# Minibinder variants against 3-methyladenine DNA glycosylase

The target is 3-methyladenine DNA glycosylase.

Target sequence: MRFSEIHERAIARKGGVEELNARLPTPPPASALEQRSDDRYLAEMTCCVFKAGFVWRVIDKKWPDFEVAFHGFVPAYWQQVPPDVLETLACDERIVRNLQKIRTVPENARMIMDTVHTHGSFGAFLRQWPSSDQAGLLLWFKRHGSRLGGNSAQYFLRRVGWDGFIMSNDVIRVLRQAKLLDASTSSKKGLYQVQEAFNAWHEETGLPYSQLSRITSYSIDG

Starting binder sequence: MTKEEYIKSLEDLLEHLKLDLKKAKKGEAEPPDEDRIFQEGTDVTYEEALEMSINYVEDLIKKAKQ

Predicted complex (target, then binder):
């Protein structure tokens, strides 16, 4: 299926090209990924982990308290914390007291520090990974991250400005109706089917992956 | 932010969450505008997320008033 057909549907459903364009993300330049420090990446990963199962406004309201409780999310500190620090945080009213989510902070700090040792920064690691292989990056997060194997990694990437797609139910429905996806998106096969579709659409249009993803989601009834 | 301003901000949030829950129970709730993936990709429904969030904010208010 050509992306122009999807694009026209989205325009019609959103009331015109200007109305659609106002709703599209504007990915920052890839150089911005390296300007974000490693502690900000750990902070955003943690925010995504804690937002799962909550209305996002609750976590956003508490976020200044999270920053204090987690000492600004410095990965070098958190990769080495003793387990009793985590147990103390599990009783800390400044944050959502969920030990399993709290444990992701030292685990993801170690993941970040491993990439710092090999790439200089987590931002440099992300910048060198091409948007044409987000599927490989998502598998990397599933293997090496903590609670980043589901849709949280896709949202994390969007929030830090990495140019990628999001496999929402609407996007999946469009891909299945177009017969571009016939495997589970939780499988390697399905994930690469999604990637191949977005790569073809990127080649056709020159549009960022984040915009292709948003337009696709708008092309179908929610 | 003062303790009183904090409590007021939590009470305002709680009111909005309860209104959203009422809408969700009627089938009228809409997910956030940007990406809806979080609600679809979590272990819980949007209604369940609202209920959990309300309970949590109620506990925060109770604790802050002690």
């Amino acid at each position: 299926m050509r992306f122009s057909e999807i694009h026209e549907r989205a325009i019609a459903r959103k009331g015109g090209v200007e109305e659609l364009n106002a709703r599209l993300p504007t990915p920052p330049p890839a150089s911005a990924l390296e300007q974000r420090s490693d502690d900000r990446y750990l902070a955003e990963m943690t925010c995504c982990v804690f937002k799962a199962g909550f209305v996002w406004r609750v976590i956003d309201k508490k976020w200044p308290d999270f920053e204090v409780a987690f000492h600004g999310f410095v990965p070098a500190y958190w990769q080495q914390v003793p387990p009793d620090v985590l147990e103390t945080l599990a009783c800390d009213e400044r944050i959502v007291r969920n030990l399993q989510k709290i444990r992701t902070v030292p685990e993801n700090a170690r993941m970040i520090m491993d990439t710092v040792h090999t790439h200089g920064s987590f931002g440099a690691f992300l910048r060198q990974w091409p948007s044409s292989d987000q599927a490989g990056l998502l598998l990397w997060f599933k293997r090496h991250g903590s609670r980043l194997g589901g849709n949280s990694a896709q949202y994390f990437l969007r929030r830090v400005g990495w140019d990628g797609f999001i496999m929402s139910n609407d996007v999946i429905r469009v891909l299945r109706q177009a017969k571009l996806l016939d495997a589970s998106t939780s499988s390697k096969k399905g994930l690469y089917q999604v990637q191949e579709a977005f790569n073809a659409w990127h080649e056709e249009t020159g549009l960022p992956y984040s915009q292709l993803s948003r337009i696709t989601s708008y092309s179908i009834d929610g | 932010m003062t303790k009183e301003e904090y409590i007021k901000s939590l009470e305002d949030l709680l009111e909005h969450l309860k209104l959203d829950l009422k809408k969700a129970k009627k089938g009228e709730a809409e997910p956030p505008d940007e990406d809806r993936i979080f609600q679809e990709g979590t272990d819980v429904t949007y209604e369940e997320a609202l209920e959990m969030s309300i309970n949590y904010v109620e506990d925060l208010i109770k604790k802050a008033k002690q």

All structures and binding effects here are computed, not measured, and may be mistaken.

## 1. D20I and S53F

The candidate carrying D20I and S53F scores below the starting design. It gives up binder Asp20's salt bridge to target Arg57 and binder Ser53's hydrogen bond to the backbone of target Val55. No reliable pose emerges, and either loss could be responsible.

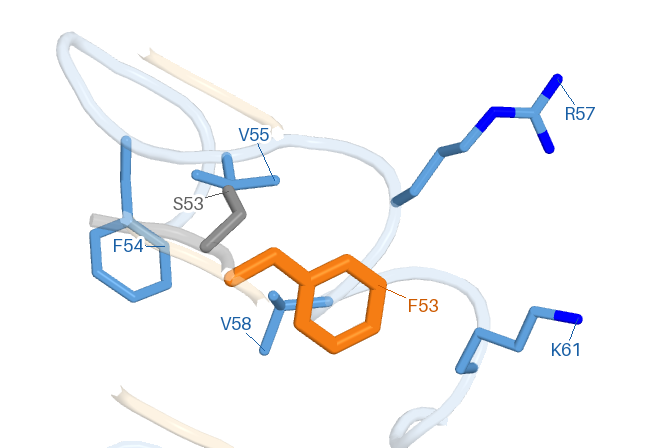
S53F near target Phe54, Val55 and Val58, with the old side chain gray, the new one orange and target residues blue. These views use one predicted model apiece and draw its polar contacts as dashes; some don't hold up in repeat predictions, and the text doesn't count them.

## 2. S9D, D20Y and D35I

With S9D, D20Y and D35I, the binder comes out behind in the prediction. Its Ser9 only grazed target Lys61, but its Asp20 paired with target Arg57 and its Asp35 with target Arg158 and Arg214. Removing both acids may explain why the placement becomes uncertain.

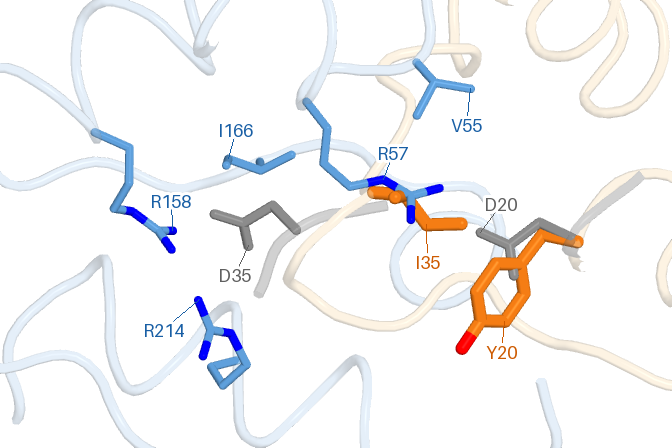
D35I and D20Y overlaid on the earlier pose, with target Arg57, Arg158 and Arg214.

## 3. L13A, Q39Y and L60I

Combining L13A, Q39Y and L60I is inferior by the score. Binder Leu13 rested against target Val58 and Lys61, binder Leu60 met target Lys62, and binder Gln39 had no consistent partner. Alanine probably sacrifices nonpolar contact, though the modelled complex is too uncertain to confirm this.

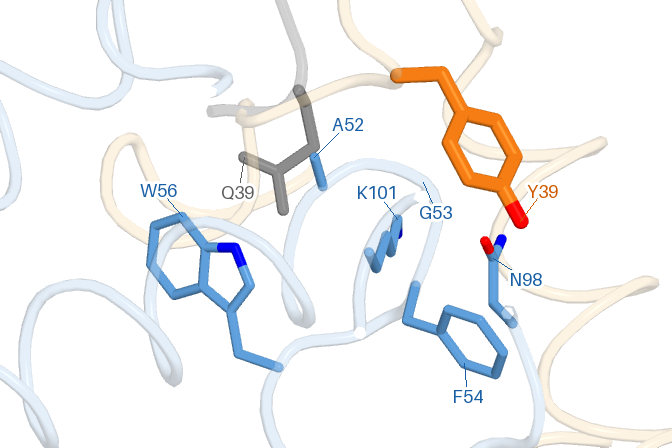
Q39Y overlaid on the earlier pose, near target Gly53, Phe54 and Trp56.

## 4. I37G, E40M and S53Y

I37G, E40M and S53Y together score below the start, which remains the working design. Glycine removes the binder side chain that lay against target Tyr155 and may loosen helix 2, while tyrosine at 53 may crowd target Val55. Binder Glu40 had no lasting contact. Without a dependable pose, these explanations are tentative.

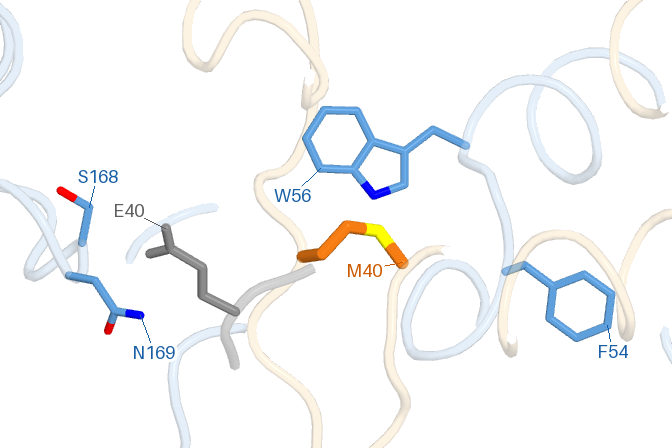
E40M overlaid on the earlier pose, near target Ser168 and Asn169.

## 5. M52K and Y56W

The M52K and Y56W candidate comes out ahead in the prediction. In helix 3, binder Trp56 loses tyrosine's hydrogen bond to the target Ile95 backbone, but keeps target Phe54, Val58 and Val96 and adds packing with Ile59, Lys62 and Ile95. Binder Lys52 lies against target Phe54, which methionine only brushed. Broader packing plausibly helps, though neither substitution is tested alone. Both carry forward.

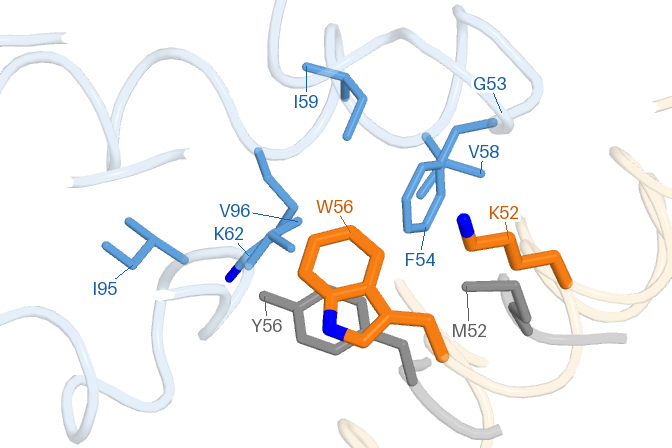
Y56W and M52K among target Phe54, Val58, Ile59, Lys62, Ile95 and Val96.

## 6. S53T and K63E

S53T with K63E scores far below the working design. Binder Lys63 touched target Glu93 and sat near target Arg97, so glutamate might trade one repulsion for another. Threonine keeps a hydroxyl, but its extra methyl may fit poorly against target Val55. The binder cannot be placed reliably, leaving the cause open.

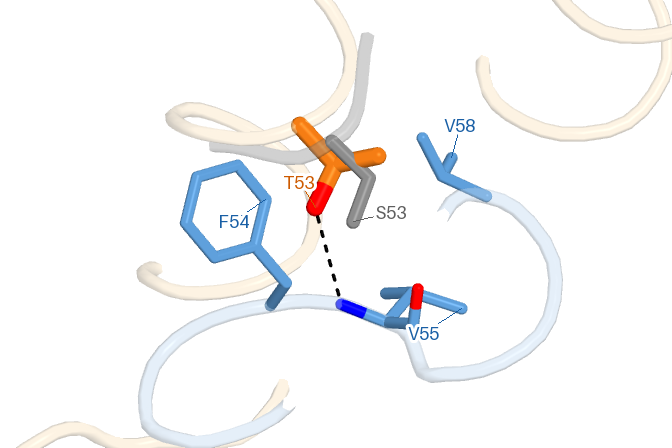
S53T beside target Phe54, Val55 and Val58.

## 7. D35E

D35E alone is far superior by the score and joins the working design. Binder Asp35, in helix 2, only skimmed target Trp56 in the preceding working design. Glutamate, one methylene longer, packs against that residue and hydrogen-bonds to its backbone. The added reach appears to seat the helix better: binder Ile37 gains a backbone hydrogen bond to target Asn151 and contact with target Ser168, and binder Phe38 reaches target Cys48.

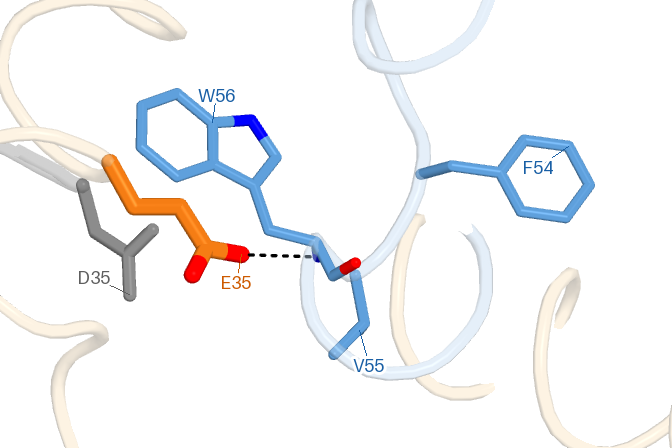
D35E beside target Phe54, Val55 and Trp56.

## 8. E40M

On its own, E40M comes out behind in the prediction. Methionine still touches target Asn169 but cannot make the hydrogen bond that binder Glu40 now forms with its backbone. Binder Ile37 loses its bond to target Asn151, and binder Phe38 loses target Cys48 and Lys51. A new salt bridge from binder Arg36 to target Asp170 apparently does not compensate.

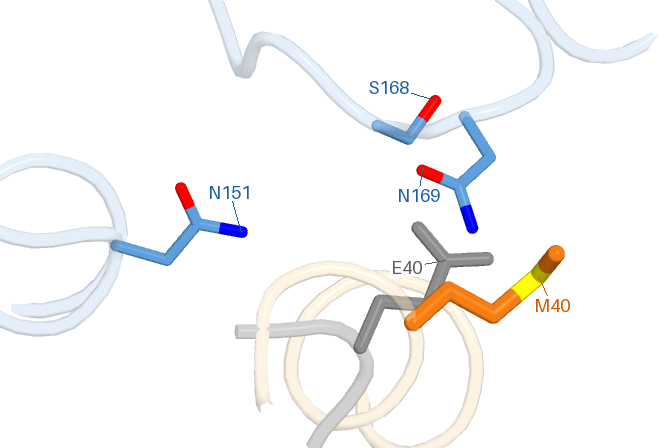
E40M with target Asn151, Ser168 and Asn169.

## 9. Y46W

Y46W scores about level with the working design and is not kept. Binder Tyr46 lay at the fringe of target Val55 and Arg57. Tryptophan packs against Val55, but binder Leu13 loses contact with Arg57, so the changes may cancel.

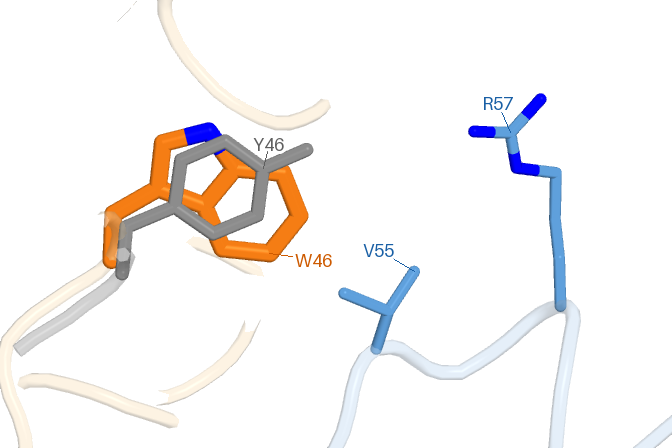
Y46W beside target Val55 and Arg57.

## 10. S9T, E34L and E40N

The prediction puts S9T, E34L and E40N far behind. Binder Leu34 keeps contact with target Trp56 but forfeits glutamate's salt bridge to target Arg214. Binder Thr9 touches target Lys61 without serine's hydrogen bond, and binder Leu10 loses that lysine. Binder Asn40 still bonds to target Asn169, where glutamate engaged the backbone. The lost polar contacts are plausible causes.

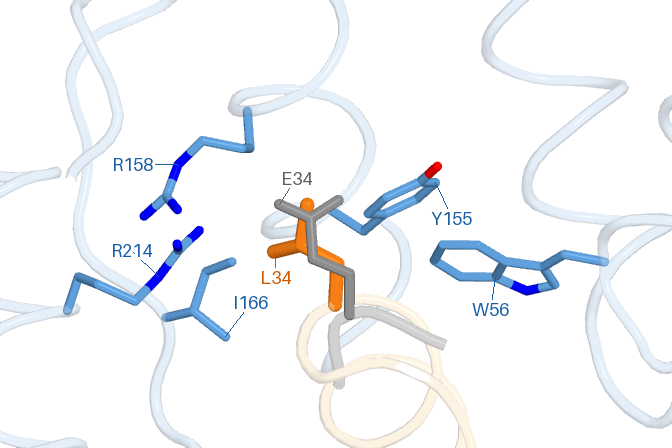
E34L with target Trp56, Tyr155, Arg158 and Arg214.

## 11. D20E and L50F

Pairing D20E with L50F is far inferior by the score. Despite keeping its charge, binder residue 20 loses the salt bridge to target Arg57, suggesting that length matters there. Binder Phe50 contacts target Val55 as leucine did, but its bulk could also shift the fit: binder Ala49 gains target Gly53 while binder Leu13 loses target Lys61.

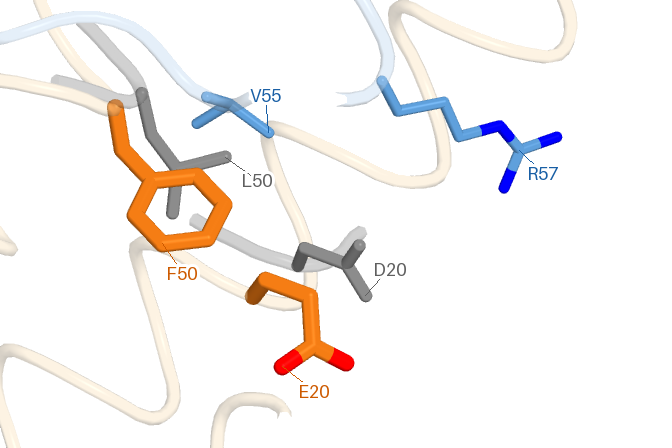
L50F and D20E beside target Val55 and Arg57.

## 12. D33E, D43G and K52R

D33E, D43G and K52R together score above the working design, and all are kept. Binder Glu33 packs against and hydrogen-bonds to target Tyr218, where aspartate had no stable contact. Binder Arg52 only brushes target Gly53 and Phe54, giving up lysine's backbone bond and packing, and binder loop position 43 has no steady partner either way. The Tyr218 contact is the visible gain, but its contribution is not isolated.

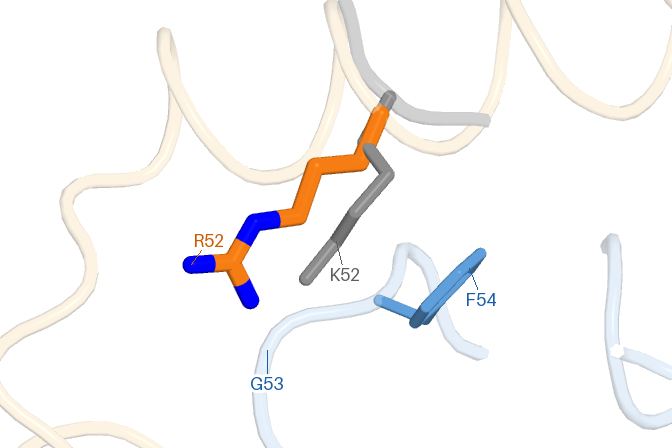
K52R beside target Gly53 and Phe54.

## 13. E35H

E35H comes out far behind in the prediction. Histidine still lies against target Trp56, but bonds to the backbone of target Phe54 instead. Binder Glu33 loses target Tyr218 and binder Glu34 loses its salt bridge to target Arg214, suggesting that Glu35 helps position its neighbours.

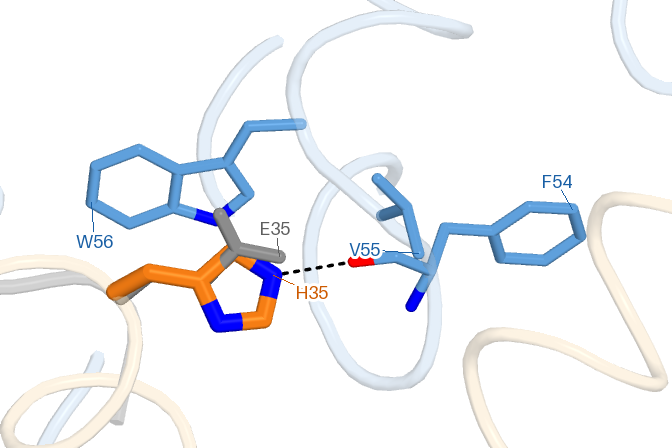
E35H beside target Phe54, Val55 and Trp56.

## 14. E35F, F38S and L50R

A candidate with E35F, F38S and L50R scores far below the working design. The binder adopts a different pose, with its Phe35 and Ser38 on target Pro64, and its Arg50 paired with target Glu67 but near the like charge of target Arg40. Binder Phe38 had nestled among target Cys48, Lys51, Ala52, Trp56, Ser152 and Tyr155. Losing that ring, the Glu35 hydrogen bond and leucine's packing on target Val55 probably undermines the original site.

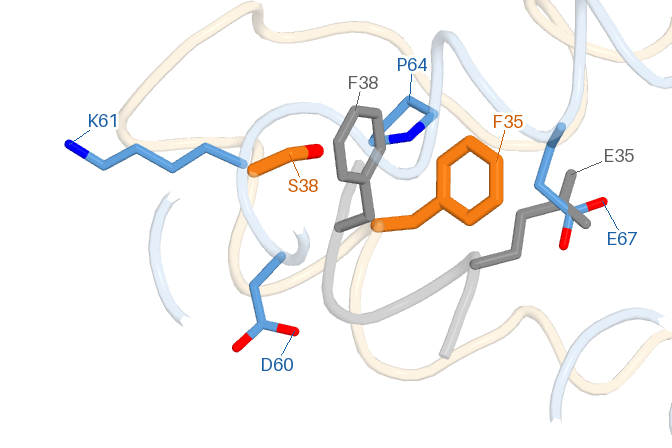
F38S and E35F near target Pro64 and Glu67, with the old binder overlaid on the new pose.

## 15. S9G and E35N

By the score, S9G with E35N is far inferior. Glycine removes the binder's hydrogen bond to target Lys61. The shorter, neutral binder Asn35 touches target Trp56 without bonding to its backbone. Binder Glu34 again loses target Arg214, and a salt bridge from binder Arg36 to target Asp170 seems insufficient to offset these losses.

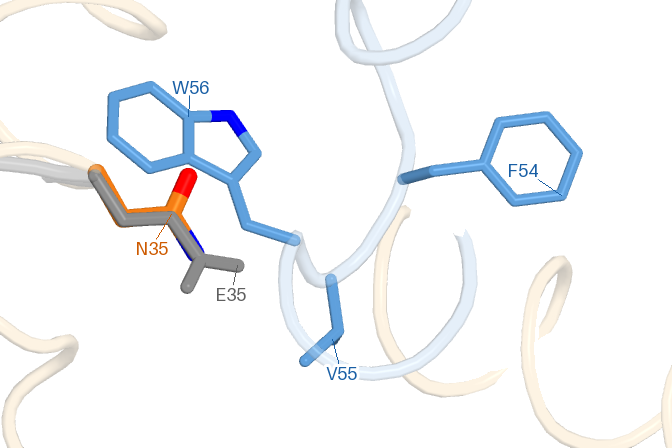
E35N beside target Phe54, Val55 and Trp56.

## 16. E35W

The single substitution E35W scores far below the working design. Like histidine, tryptophan stays against target Trp56 and moves its hydrogen bond to the target Phe54 backbone. Binder Gln39 loses its own bond there, binder Glu34 loses target Arg214, and binder Phe38 loses target Cys48. A large ring seems to disturb the surrounding network.

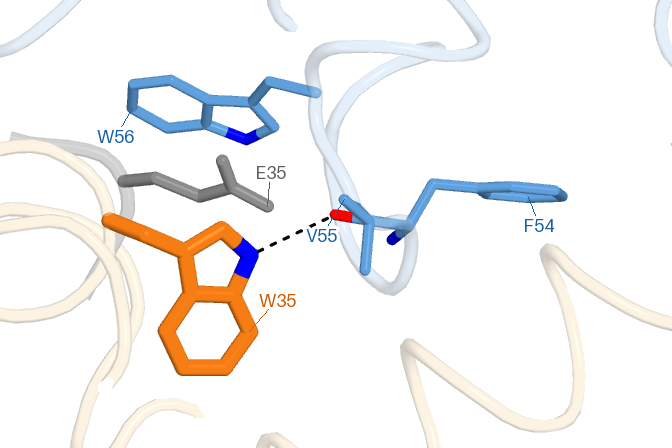
E35W beside target Phe54, Val55 and Trp56.

## 17. Q39I and S53D

Q39I and S53D leave the candidate far behind in the prediction. In the working design, binder Gln39 bonds to the backbone of target Lys51, Gly53 and Phe54, which an isoleucine side chain cannot do. Binder Asp53 may bury a charge against target Val55. No trustworthy pose is available to distinguish these effects.

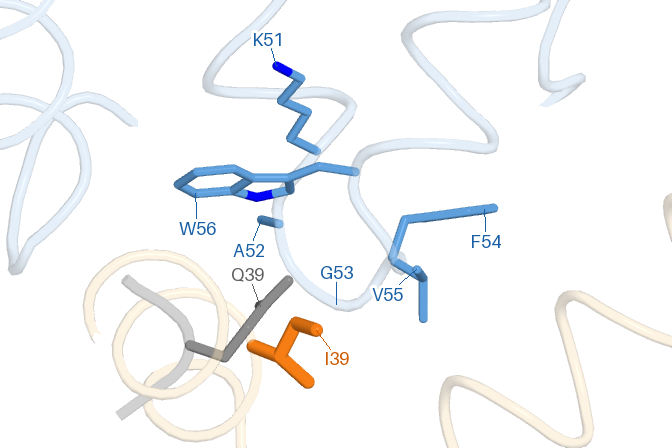
Q39I beside target Lys51, Gly53 and Phe54.

## 18. Q39D

Q39D is inferior by the score. Aspartate keeps the hydrogen bond to the target Gly53 backbone but loses those to target Lys51 and Phe54. Glutamine is longer and can both donate and accept hydrogen bonds, which probably suits this stretch of backbone better.

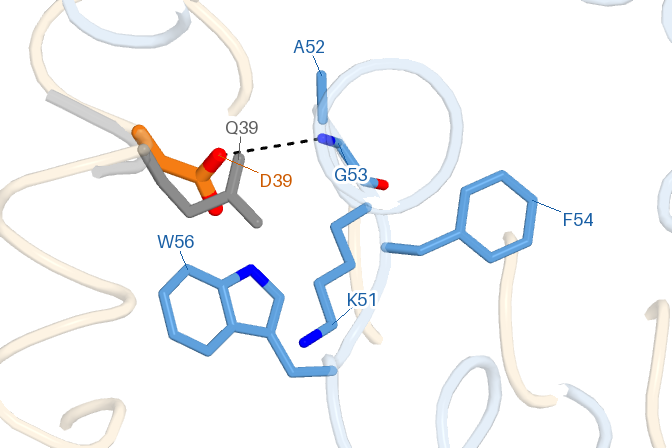
Q39D beside target Lys51, Gly53 and Phe54.

## The final design

Candidate 12 is the best overall and scores far above the start, from which it differs by D33E, D35E, D43G, M52R and Y56W. Its interface is predicted with confidence.

Final sequence: MTKEEYIKSLEDLLEHLKLDLKKAKKGEAEPPEEERIFQEGTGVTYEEALERSINWVEDLIKKAKQ

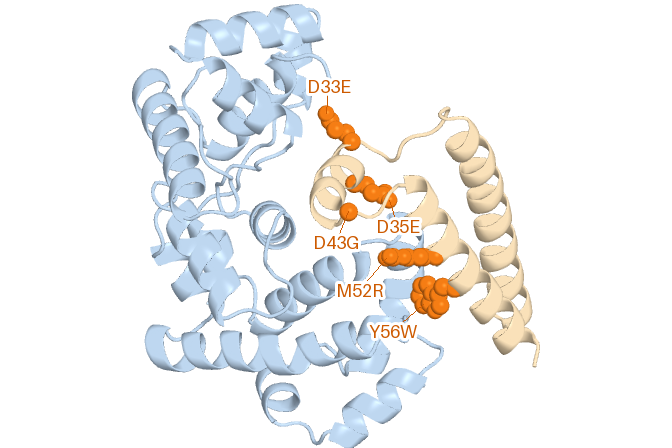
The final complex, with the target pale blue, the binder pale orange and side chains that differ from the start as orange spheres.

## What the predictions favor

In binder helix 2, the predictions most clearly favor glutamate at 35, bonded to the target Trp56 backbone; aspartate, histidine and tryptophan each score far lower. Single substitutions also support binder Gln39 against the target backbone from Lys51 to Phe54, and binder Glu40 against target Asn169. The best model adds an aromatic ring at binder position 38 and glutamates at 33 and 34, facing target Tyr218 and Arg214.

In helices 1 and 3, the favored binder covers target Phe54, Val55 and Val58 with nonpolar side chains: its Leu13, Leu17, Leu50, Trp56 and Val57. Its short polar Asp20 and Ser53 engage target Arg57 and the Val55 backbone. Every candidate altering either scores lower, although each carries other substitutions too.

The predictions thus argue against bulk or charge at binder position 53, against shrinking the nonpolar anchors, and against trading hydrogen bonds to the target backbone for packing alone in helix 2.